The target is a TF-B3 domain-containing protein from Eucalyptus grandis.

Target sequence: MDEERARRVKSSEGANVVVWDADTRSEHRLVFAYWGLSGSYVLKGCWTKEFVQRRGLAEGDEIGIHWDPIVSKFDFSFLHKAN

Starting antibody Fv: VH: QVQLVQSGAEVKKPGSSVKVSCKASGGAFDFALLGWVRQAPGQGLEWVGSVLLPFGITNYARKFQGRVTITADKSSNIAYMELTSLRFEDTAVYYCARSGLFSRDTGHLKITRAIDVWGQGTTVTVSS VL: QSALTQPPSASGSPGQSVTISCTGTYNDIGRYNSVSWYQQHAGKVPKLMIFEVSNRPSGVPDRFSGSKSGNTASLTVSGLQAEDEADYYCSSYAGGNNYDVFGGGTKLTVL

This is the structural model for those sequences.
């Protein structure tokens, strides 16, 4: 992690990131960015295609996401299905 | 299970500095904003600032700009808030606060701004 | 000083409903759906009751509901119970970027 990536997150383009799906052992390219319209931080790009549709995520499902600074990737995992 | 445990009470003199720590467990230091909210005796809640934990991006309320520094040590899972040039008006309970609830919105995953985990609070008393 | 206006107090009898308002400007309430509500019992830490205007976190009873109209957000507590007696704070992302604001708080008394 470096200050360049932090600066890119605040830029209009955001920072390109890799999200590792630990359950399927696959890499997915997304963008991590500041969303100025709501003051939020988002994972965007193909989030719907690469995770929601591919993994069948539904409202209320629990997922885990964390940043691994050693490999400079986010790690995604599915935790619990909603009732 | 996410928990935030803060350092103990501090008594400080005007003009000095205080550094409050917040240790996280259970994934609290992952994909989240880690913030600080204070509450003066008999008063309401007041937002101080936050740090985006993956990248160390900080934001501070305007009234604290120049006097506050929020940091996080990811290896130990400890965040810090340092407030300098203390005044009597800085007497308050300082809460460590995590905003880590996710919301799906318009094809992306969003960290909400809602504080879903609070530390127990650290009382800072400024007196001469 | 807060940017969001709440009534300083509200009251109701057990079983009744009470609505607490939170009024700001377009740039801190009307524009975004970022309003949260927190419950704080005396001597305790705050607890999240509502986020993003109307969503309840897991474990919050459905008698707590939130809404927004224009620049005013509302928390409604129905079926009042003695344990609902607490201070309630709204919060929102304030216009521009980089900070949140709280309302001044409402002391809810159950009569």
């Amino acid at each position: 992690m470096d200050e360049e990536r932090a600066r890119r997150v605040k830029s209009s383009e955001g920072a390109n990131v890799v999200v590792w799906d630990a359950d399927t052992r696959s890499e997915h390219r997304l963008v991590f960015a500041y969303w100025g319209l709501s003051g939020s931080y988002v994972l965007k790009g193909c989030w719907t295609k690469e995770f929601v549709q591919r993994r069948g995520l539904a409202e209320g499902d629990e997922i885990g996401i964390h940043w691994d600074p050693i490999v400079s990737k986010f790690d995604f995992s599915f935790l619990h299905k909603a009732n | 299970q996410v928990q935030l445990v803060q350092s103990g009470a501090e008594v400080k003199k005007p003009g000095s500095s205080v550094k409050v720590s917040c240790k996280a467990s259970g994934g609290a230091f992952d994909f989240a904003l880690l913030g600080w909210v204070r509450q003066a005796p008999g008063q309401g809640l007041e937002w101080v600032g936050s740090v985006l934990l993956p990248f160390g991006i900080t934001n501070y309320a305007r009234k604290f700009q120049g006097r506050v520094t929020i940091t996080a040590d990811k290896s130990s899972n400890i965040a810090y808030m340092e407030l300098t040039s203390l005044r009597f008006e800085d007497t308050a309970v300082y809460y460590c606060a995590r905003s880590g609830l996710f919301s799906r919105d318009t094809g992306h995953l969003k960290i909400t701004r809602a504080i879903d985990v609070w530390g127990q609070g650290t009382t800072v008393t400024v007196s001469s | 000083q807060s940017a969001l206006t709440q009534p300083p107090s509200a009251s109701g009898s057990p079983g009744q409903s009470v609505t607490i308002s939170c009024t700001g400007t377009y740039n801190d309430i009307g524009r975004y759906n970022s309003v949260s509500w927190y419950q704080q019992h005396a001597g305790k830490v705050p607890k999240l009751m509502i986020f993003e205007v109307s969503n309840r976190p897991s474990g919050v009873p459905d008698r707590f509901s939130g809404s927004k109209s224009g620049n005013t957000a509302s928390l409604t507590v129905s079926g009042l119970q003695a344990e609902d007696e607490a201070d309630y704070y709204c919060s929102s992302y304030a216009g521009g970027n980089n900070y949140d604001v709280f309302g001044g708080g409402t002391k809810l008394t159950v009569l």

Every structure and binding effect described here is a computed prediction, and none has been measured.

The first candidate carries H:L109→V, and what follows is a predicted impairment of binding. (H: and L: mark the binder's heavy and light chains, each numbered sequentially; target residues have no prefix.) In CDR-H3, H:L109 forms a backbone-to-backbone hydrogen bond with the target's L43 and rests against W47. Valine keeps both and adds packing against L43, while H:F31 loses its own contact there. The shorter side chain may fill this nonpolar space less well. The starting design remains the baseline, the design against which the next candidate is judged.

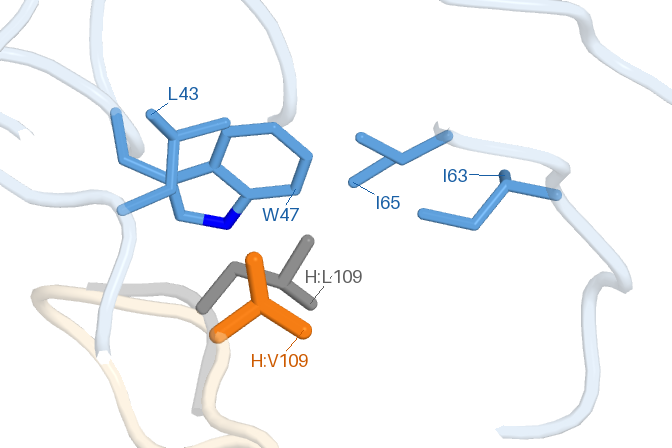
H:L109→V beside target residues L43, W47, I63 and I65, with the old side chain gray, the new one orange and the target's residues blue. Each close-up shows one of several predicted models, with close polar atoms joined by dashes; a bond that most other predictions lack is treated as absent in the text.

For H:G107→S, the predicted change in binding is essentially nil. This CDR-H3 glycine only grazes G45, W47 and T48, and serine likewise brushes the latter two. Nearby, H:R104 gains a salt bridge with E59, and the backbone of H:T106 gains a hydrogen bond to T48. These additions bring no evident benefit, and the swap is set aside.

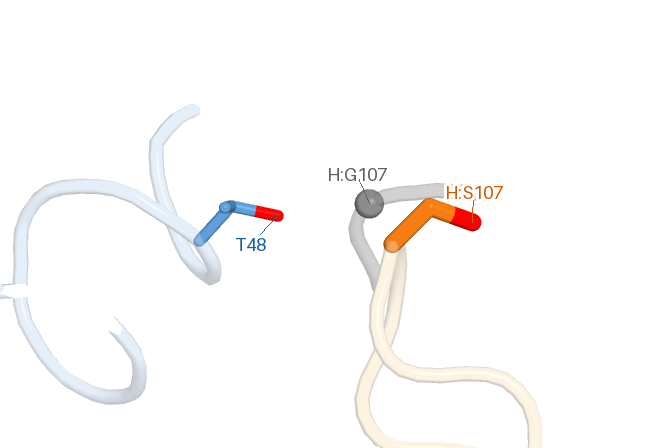
H:G107→S beside the target's T48.

With H:L109→I installed, the antibody is expected to be an inferior binder. Leucine pairs with the L43 backbone and lies against W47, but the isoleucine candidate cannot be placed reliably on the target. The two residues are equal in size and similarly nonpolar, which points to shape as a possible cause. Leucine stays.

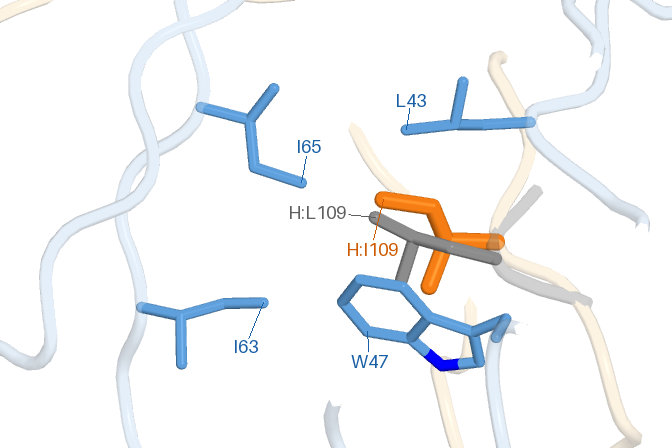
H:L109→I among target residues L43, W47, I63 and I65.

The swap H:F55→N, in CDR-H2, impairs modelled binding. Phenylalanine sits among V9, the long side chain of R5 and three aromatic residues, F32, W67 and F74. Asparagine gives up all of these and meets only M1. A small polar amide is probably a poor substitute for a ring that covers so much nonpolar surface, and the baseline is unchanged.

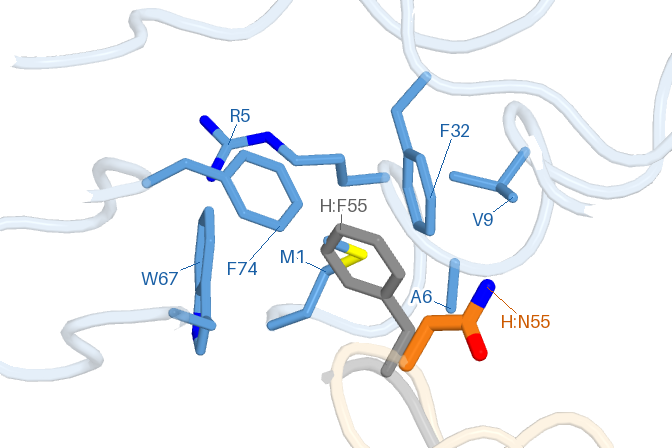
H:F55→N with target residues M1, R5, A6, V9, F32, W67 and F74.

For H:L109→Q, the computed change in binding is a large decrease. Leucine's contacts with L43 and W47 have no counterpart to examine, because the candidate finds no dependable position on the target. One plausible cost is that glutamine's amide must shed water to enter a largely nonpolar site. The swap is discarded.

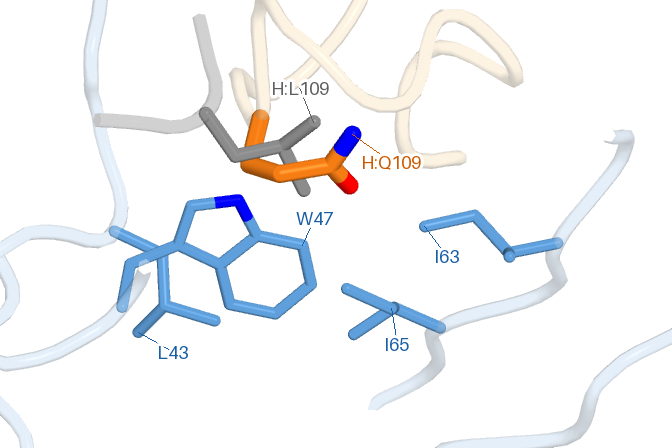
H:L109→Q with the target's L43, W47, I63 and I65.

With H:R104→W in place, the antibody is predicted to be a superior binder. At this CDR-H3 position, arginine merely skims W47, V52, L57, A58 and E59. Tryptophan settles against all of them, reaches D61 and I63, and forms a hydrogen bond with E59. Its indole seems well matched to a patch that mixes nonpolar and acidic residues, offering a broad face to the former and an NH donor to the latter.

Elsewhere, H:D30 gains a hydrogen bond to the target's H66, and H:F102 meets I65. Packing is lost between H:F31 and L43, H:P54 and F74, and H:F55 and V9. This candidate becomes the baseline.

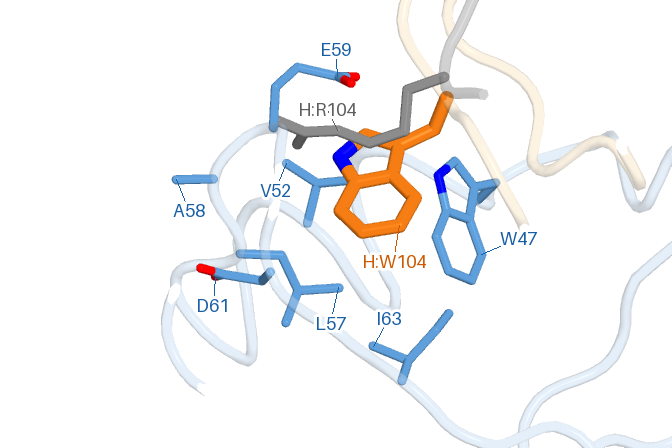
H:R104→W with target residues W47, V52, L57, A58, E59, D61 and I63.

The binder is next changed by H:F31→D/H:F102→E/H:I111→S, and severe impairment is predicted. In the baseline, H:F31 of CDR-H1 lies against F32, I65 and F74. In CDR-H3, H:F102 covers I63 and I65, and H:I111 pairs its backbone with that of Y41. The candidate yields no trustworthy arrangement of the complex. Placing carboxylates against nonpolar surface is a likely penalty, but the loss cannot be assigned to any one swap. None is kept.

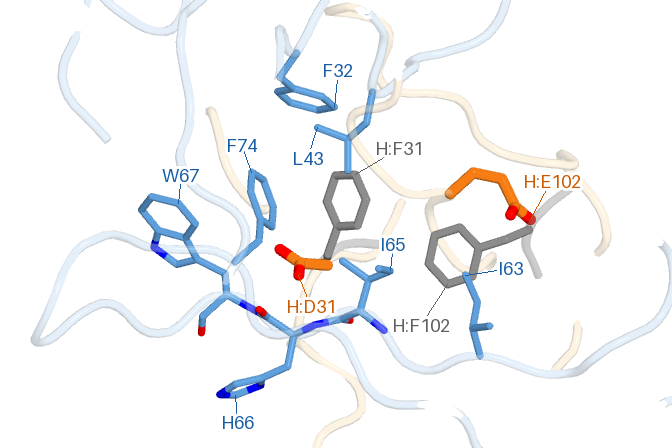
H:F31→D/H:F102→E laid onto the earlier design's pose, with target residues F32, L43, I63, I65, H66, W67 and F74.

For L:S58→W, no appreciable change in binding is computed. This CDR-L2 serine lies just within reach of E62, whereas tryptophan leans on the target's H80. H:D30 also picks up contact with W67. A large ring apparently adds little at this edge of the interface, so serine is retained.

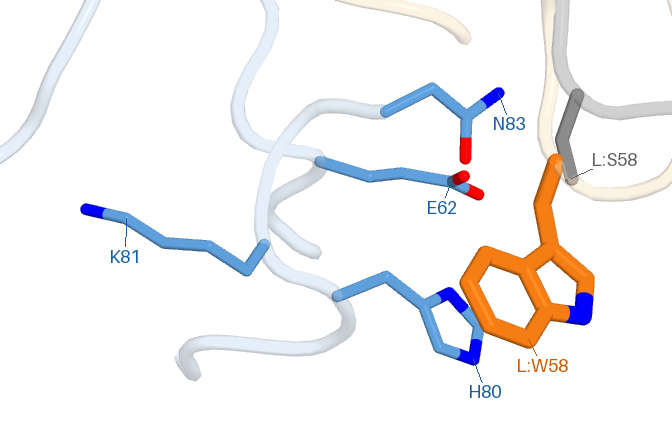
L:S58→W near the target's E62, H80, K81 and N83.

Carrying H:G56→Q, the antibody is expected to be an equivalent binder. Neither residue at this CDR-H2 position makes lasting contact with the target, which probably explains the indifference. H:F55 regains V9 and L:Y32 meets G39, without net benefit. The baseline stands.

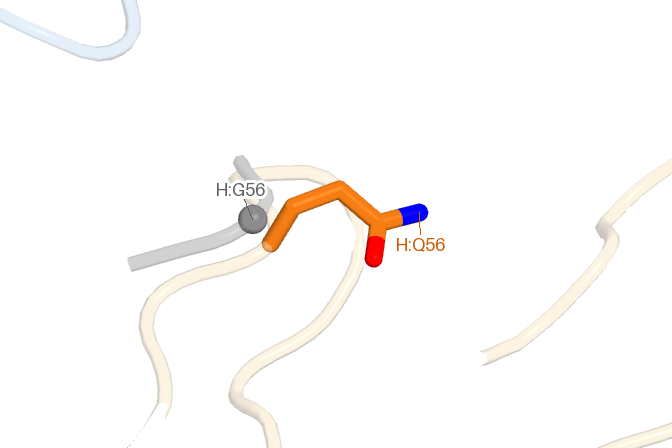
H:G56→Q, with no target residue close enough to be drawn.

The swap H:L109→T has no net effect on predicted binding. In the present baseline, leucine nestles among L43, W47, I63 and I65. Threonine keeps the backbone bond to L43 and all of this packing except that with I65. Around it, H:F102 meets G64, H:W104 bonds to the D61 backbone, and the H:D105 backbone bonds to W47, while the H:G107 backbone loses a hydrogen bond to T48.

These adjustments may offset the smaller side chain. Threonine is polar and branches at the same carbon as valine and isoleucine, so neither polarity nor branching alone explains the earlier losses here. Those candidates also lacked H:W104, which limits the comparison. Leucine is carried forward.

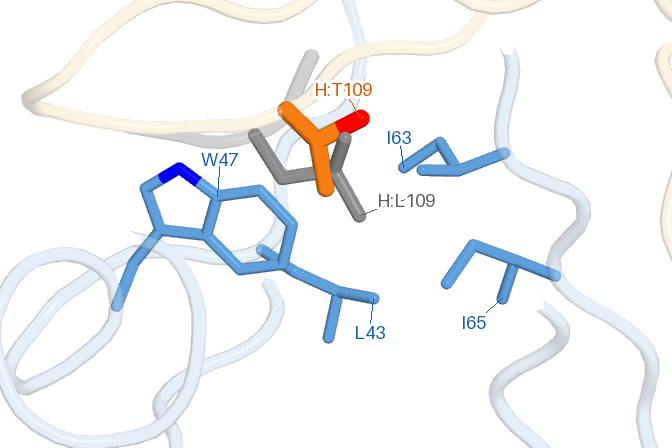
H:L109→T among target residues L43, W47, I63 and I65.

For H:W104→K, the modelled change in binding is a steep decrease. Tryptophan's broad packing and its hydrogen bond give way to a glancing contact with E59, and the antibody shifts on the target. H:F31, H:P54 and H:F55 recover L43, F74 and V9 respectively, but H:I57 leaves K10 and Y41, and H:D30 loses its bond to the target's H66. Both lysine and arginine fare worse than tryptophan, suggesting that covering this patch matters more than complementing its negative charges. Tryptophan stays.

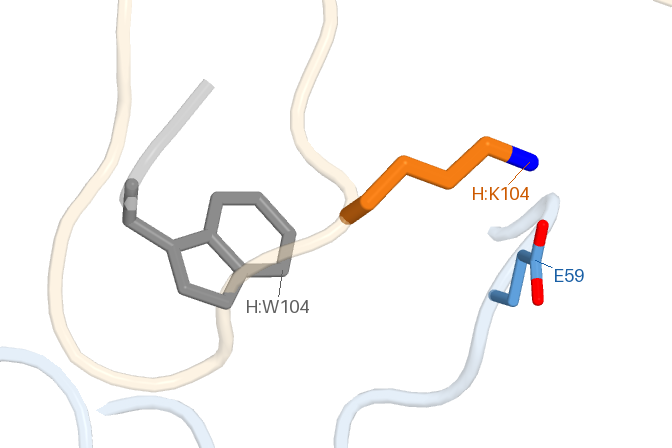
H:W104→K near the target's E59, with the old binder laid onto the new pose.

With H:L109→R installed, the antibody is predicted to be a far inferior binder. Leucine occupies the space bounded by L43, W47, I63 and I65, whereas the arginine candidate cannot be positioned with confidence. As with glutamine, a long side chain with a strongly polar tip is presumably hard to bury there, and this one also carries a charge. The swap is dropped.

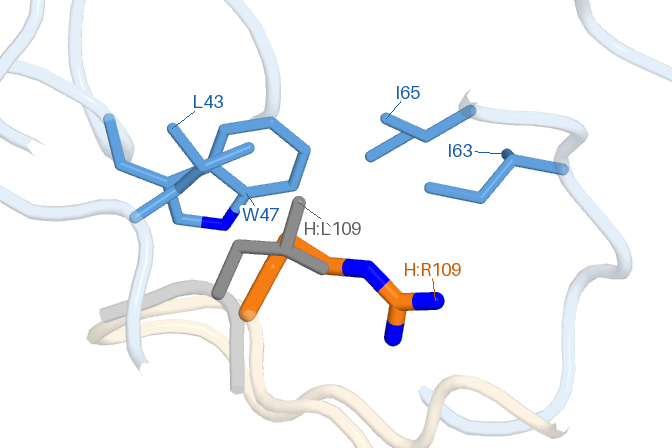
H:L109→R with the target's L43, W47, I63 and I65.

The binder is changed by H:P54→Y, and computed binding stays about level. Proline and tyrosine both rest on W67 from this CDR-H2 position. H:F55 gains V9, H:I111 gains F32, and L:Y32 bonds to the G36 backbone, while the hydrogen bond from H:D30 to the target's H66 disappears. The larger ring itself finds no new packing partner, and proline is kept.

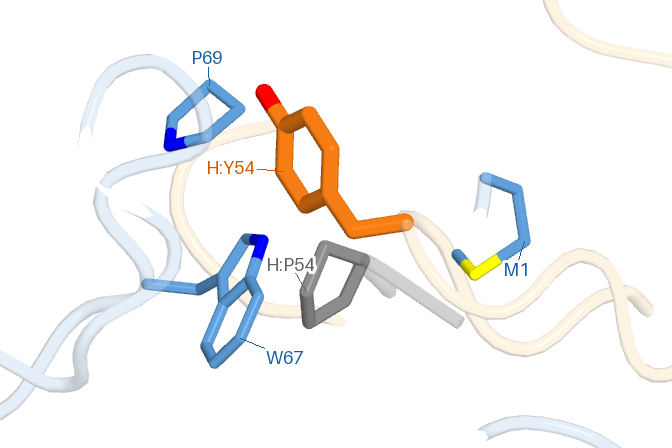
H:P54→Y beside target residues M1, W67 and P69.

For H:K110→L, the predicted change in binding is an increase. This CDR-H3 residue lies between the two that pair with the backbone of the target's strand at Y41 and L43. Lysine contacts S40 in the baseline, and leucine contacts both S40 and V42. A compact nonpolar side chain may sit more comfortably against the valine. The candidate becomes the baseline.

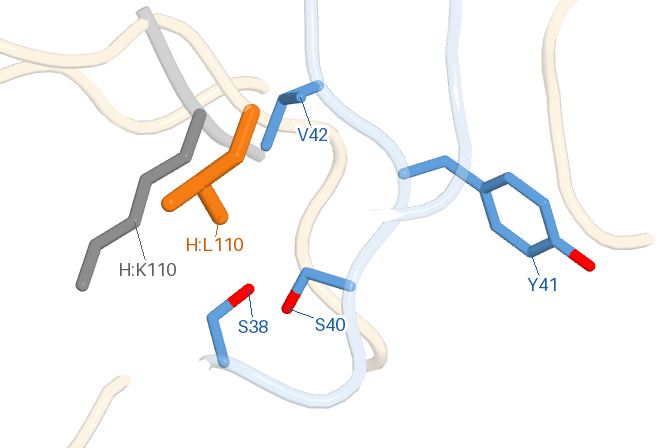
H:K110→L with target residues S38, S40, Y41 and V42.

With H:F102→V/H:G107→Y/H:L110→K, all in CDR-H3, the antibody is expected to be a superior binder. Valine only brushes I65, where phenylalanine lay firmly. Tyrosine grazes K44 in addition to the W47 and T48 that glycine skimmed. The restored lysine keeps V42 but not S40. Elsewhere, H:F31 gains the target's H66, and H:W104 forms a hydrogen bond to the D61 backbone.

These contacts do not clearly explain the gain, and no single swap can take the credit. In particular, the result does not show that lysine is preferable to leucine, since their isolated comparison points the other way. All three swaps are adopted.

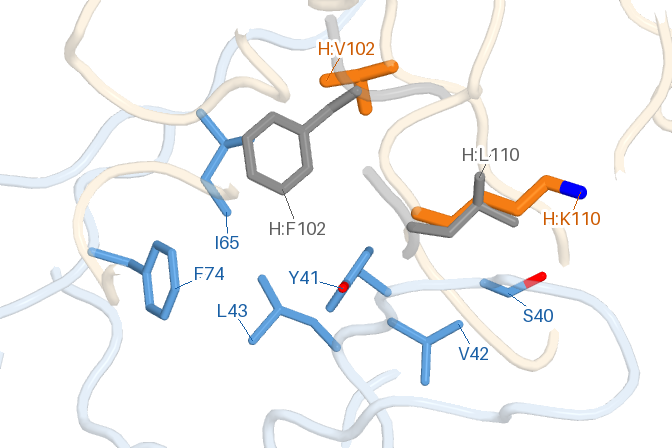
H:F102→V/H:L110→K with target residues S40, Y41, V42, L43, I65 and F74.

This candidate is the best overall, differing from the start by H:F102→V/H:R104→W/H:G107→Y. It is predicted to bind far better than the starting design, and its interface is modelled with confidence.

Final antibody Fv: VH: QVQLVQSGAEVKKPGSSVKVSCKASGGAFDFALLGWVRQAPGQGLEWVGSVLLPFGITNYARKFQGRVTITADKSSNIAYMELTSLRFEDTAVYYCARSGLVSWDTYHLKITRAIDVWGQGTTVTVSS VL: QSALTQPPSASGSPGQSVTISCTGTYNDIGRYNSVSWYQQHAGKVPKLMIFEVSNRPSGVPDRFSGSKSGNTASLTVSGLQAEDEADYYCSSYAGGNNYDVFGGGTKLTVL

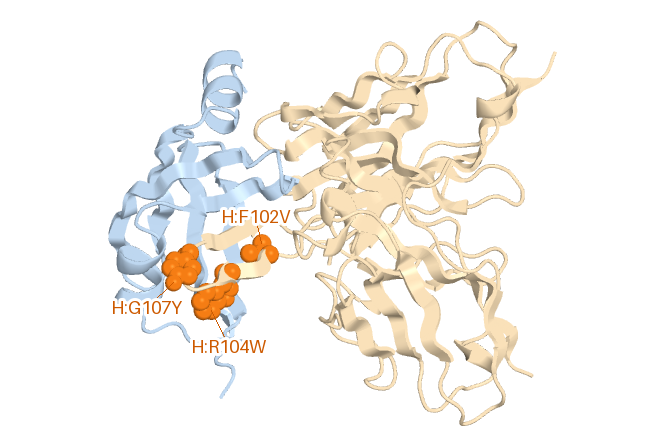
The whole final complex, with the target pale blue, the binder pale orange and the side chains that differ from the start as orange spheres.

The predictions favor a binder whose CDR-H3 runs along the target's strand, with backbone hydrogen bonds from H:L109 to L43 and from H:I111 to Y41. Leucine at H:109 suits the nonpolar site formed by L43, W47, I63 and I65, although threonine is tolerated alongside H:W104. At H:104 they favor tryptophan, whose broad ring covers W47, V52, L57 and I63 while offering a hydrogen bond near E59 and D61. At H:110, leucine helps as a single swap, yet lysine serves in combination with H:V102 and H:Y107.

The favored designs also keep aromatic rings at H:F31 and H:F55 against the surface around F32 and F74, though only H:F55 is tested alone. Nonpolar H:L33, H:L52 and H:I57 surround Y41, and L:Y32 and L:Y93 meet the loop around S38; these remain unvaried, so their preferences are unknown.

The predictions argue against glutamine or arginine at H:109, and less strongly against valine or isoleucine. They also disfavor a basic side chain at H:104, asparagine at H:55, and acids at H:31 and H:102 combined with serine at H:111. The larger side chains tried at H:54, H:56 and L:58 bring no predicted gain, so added bulk appears most useful where the target offers nonpolar surface that is still uncovered.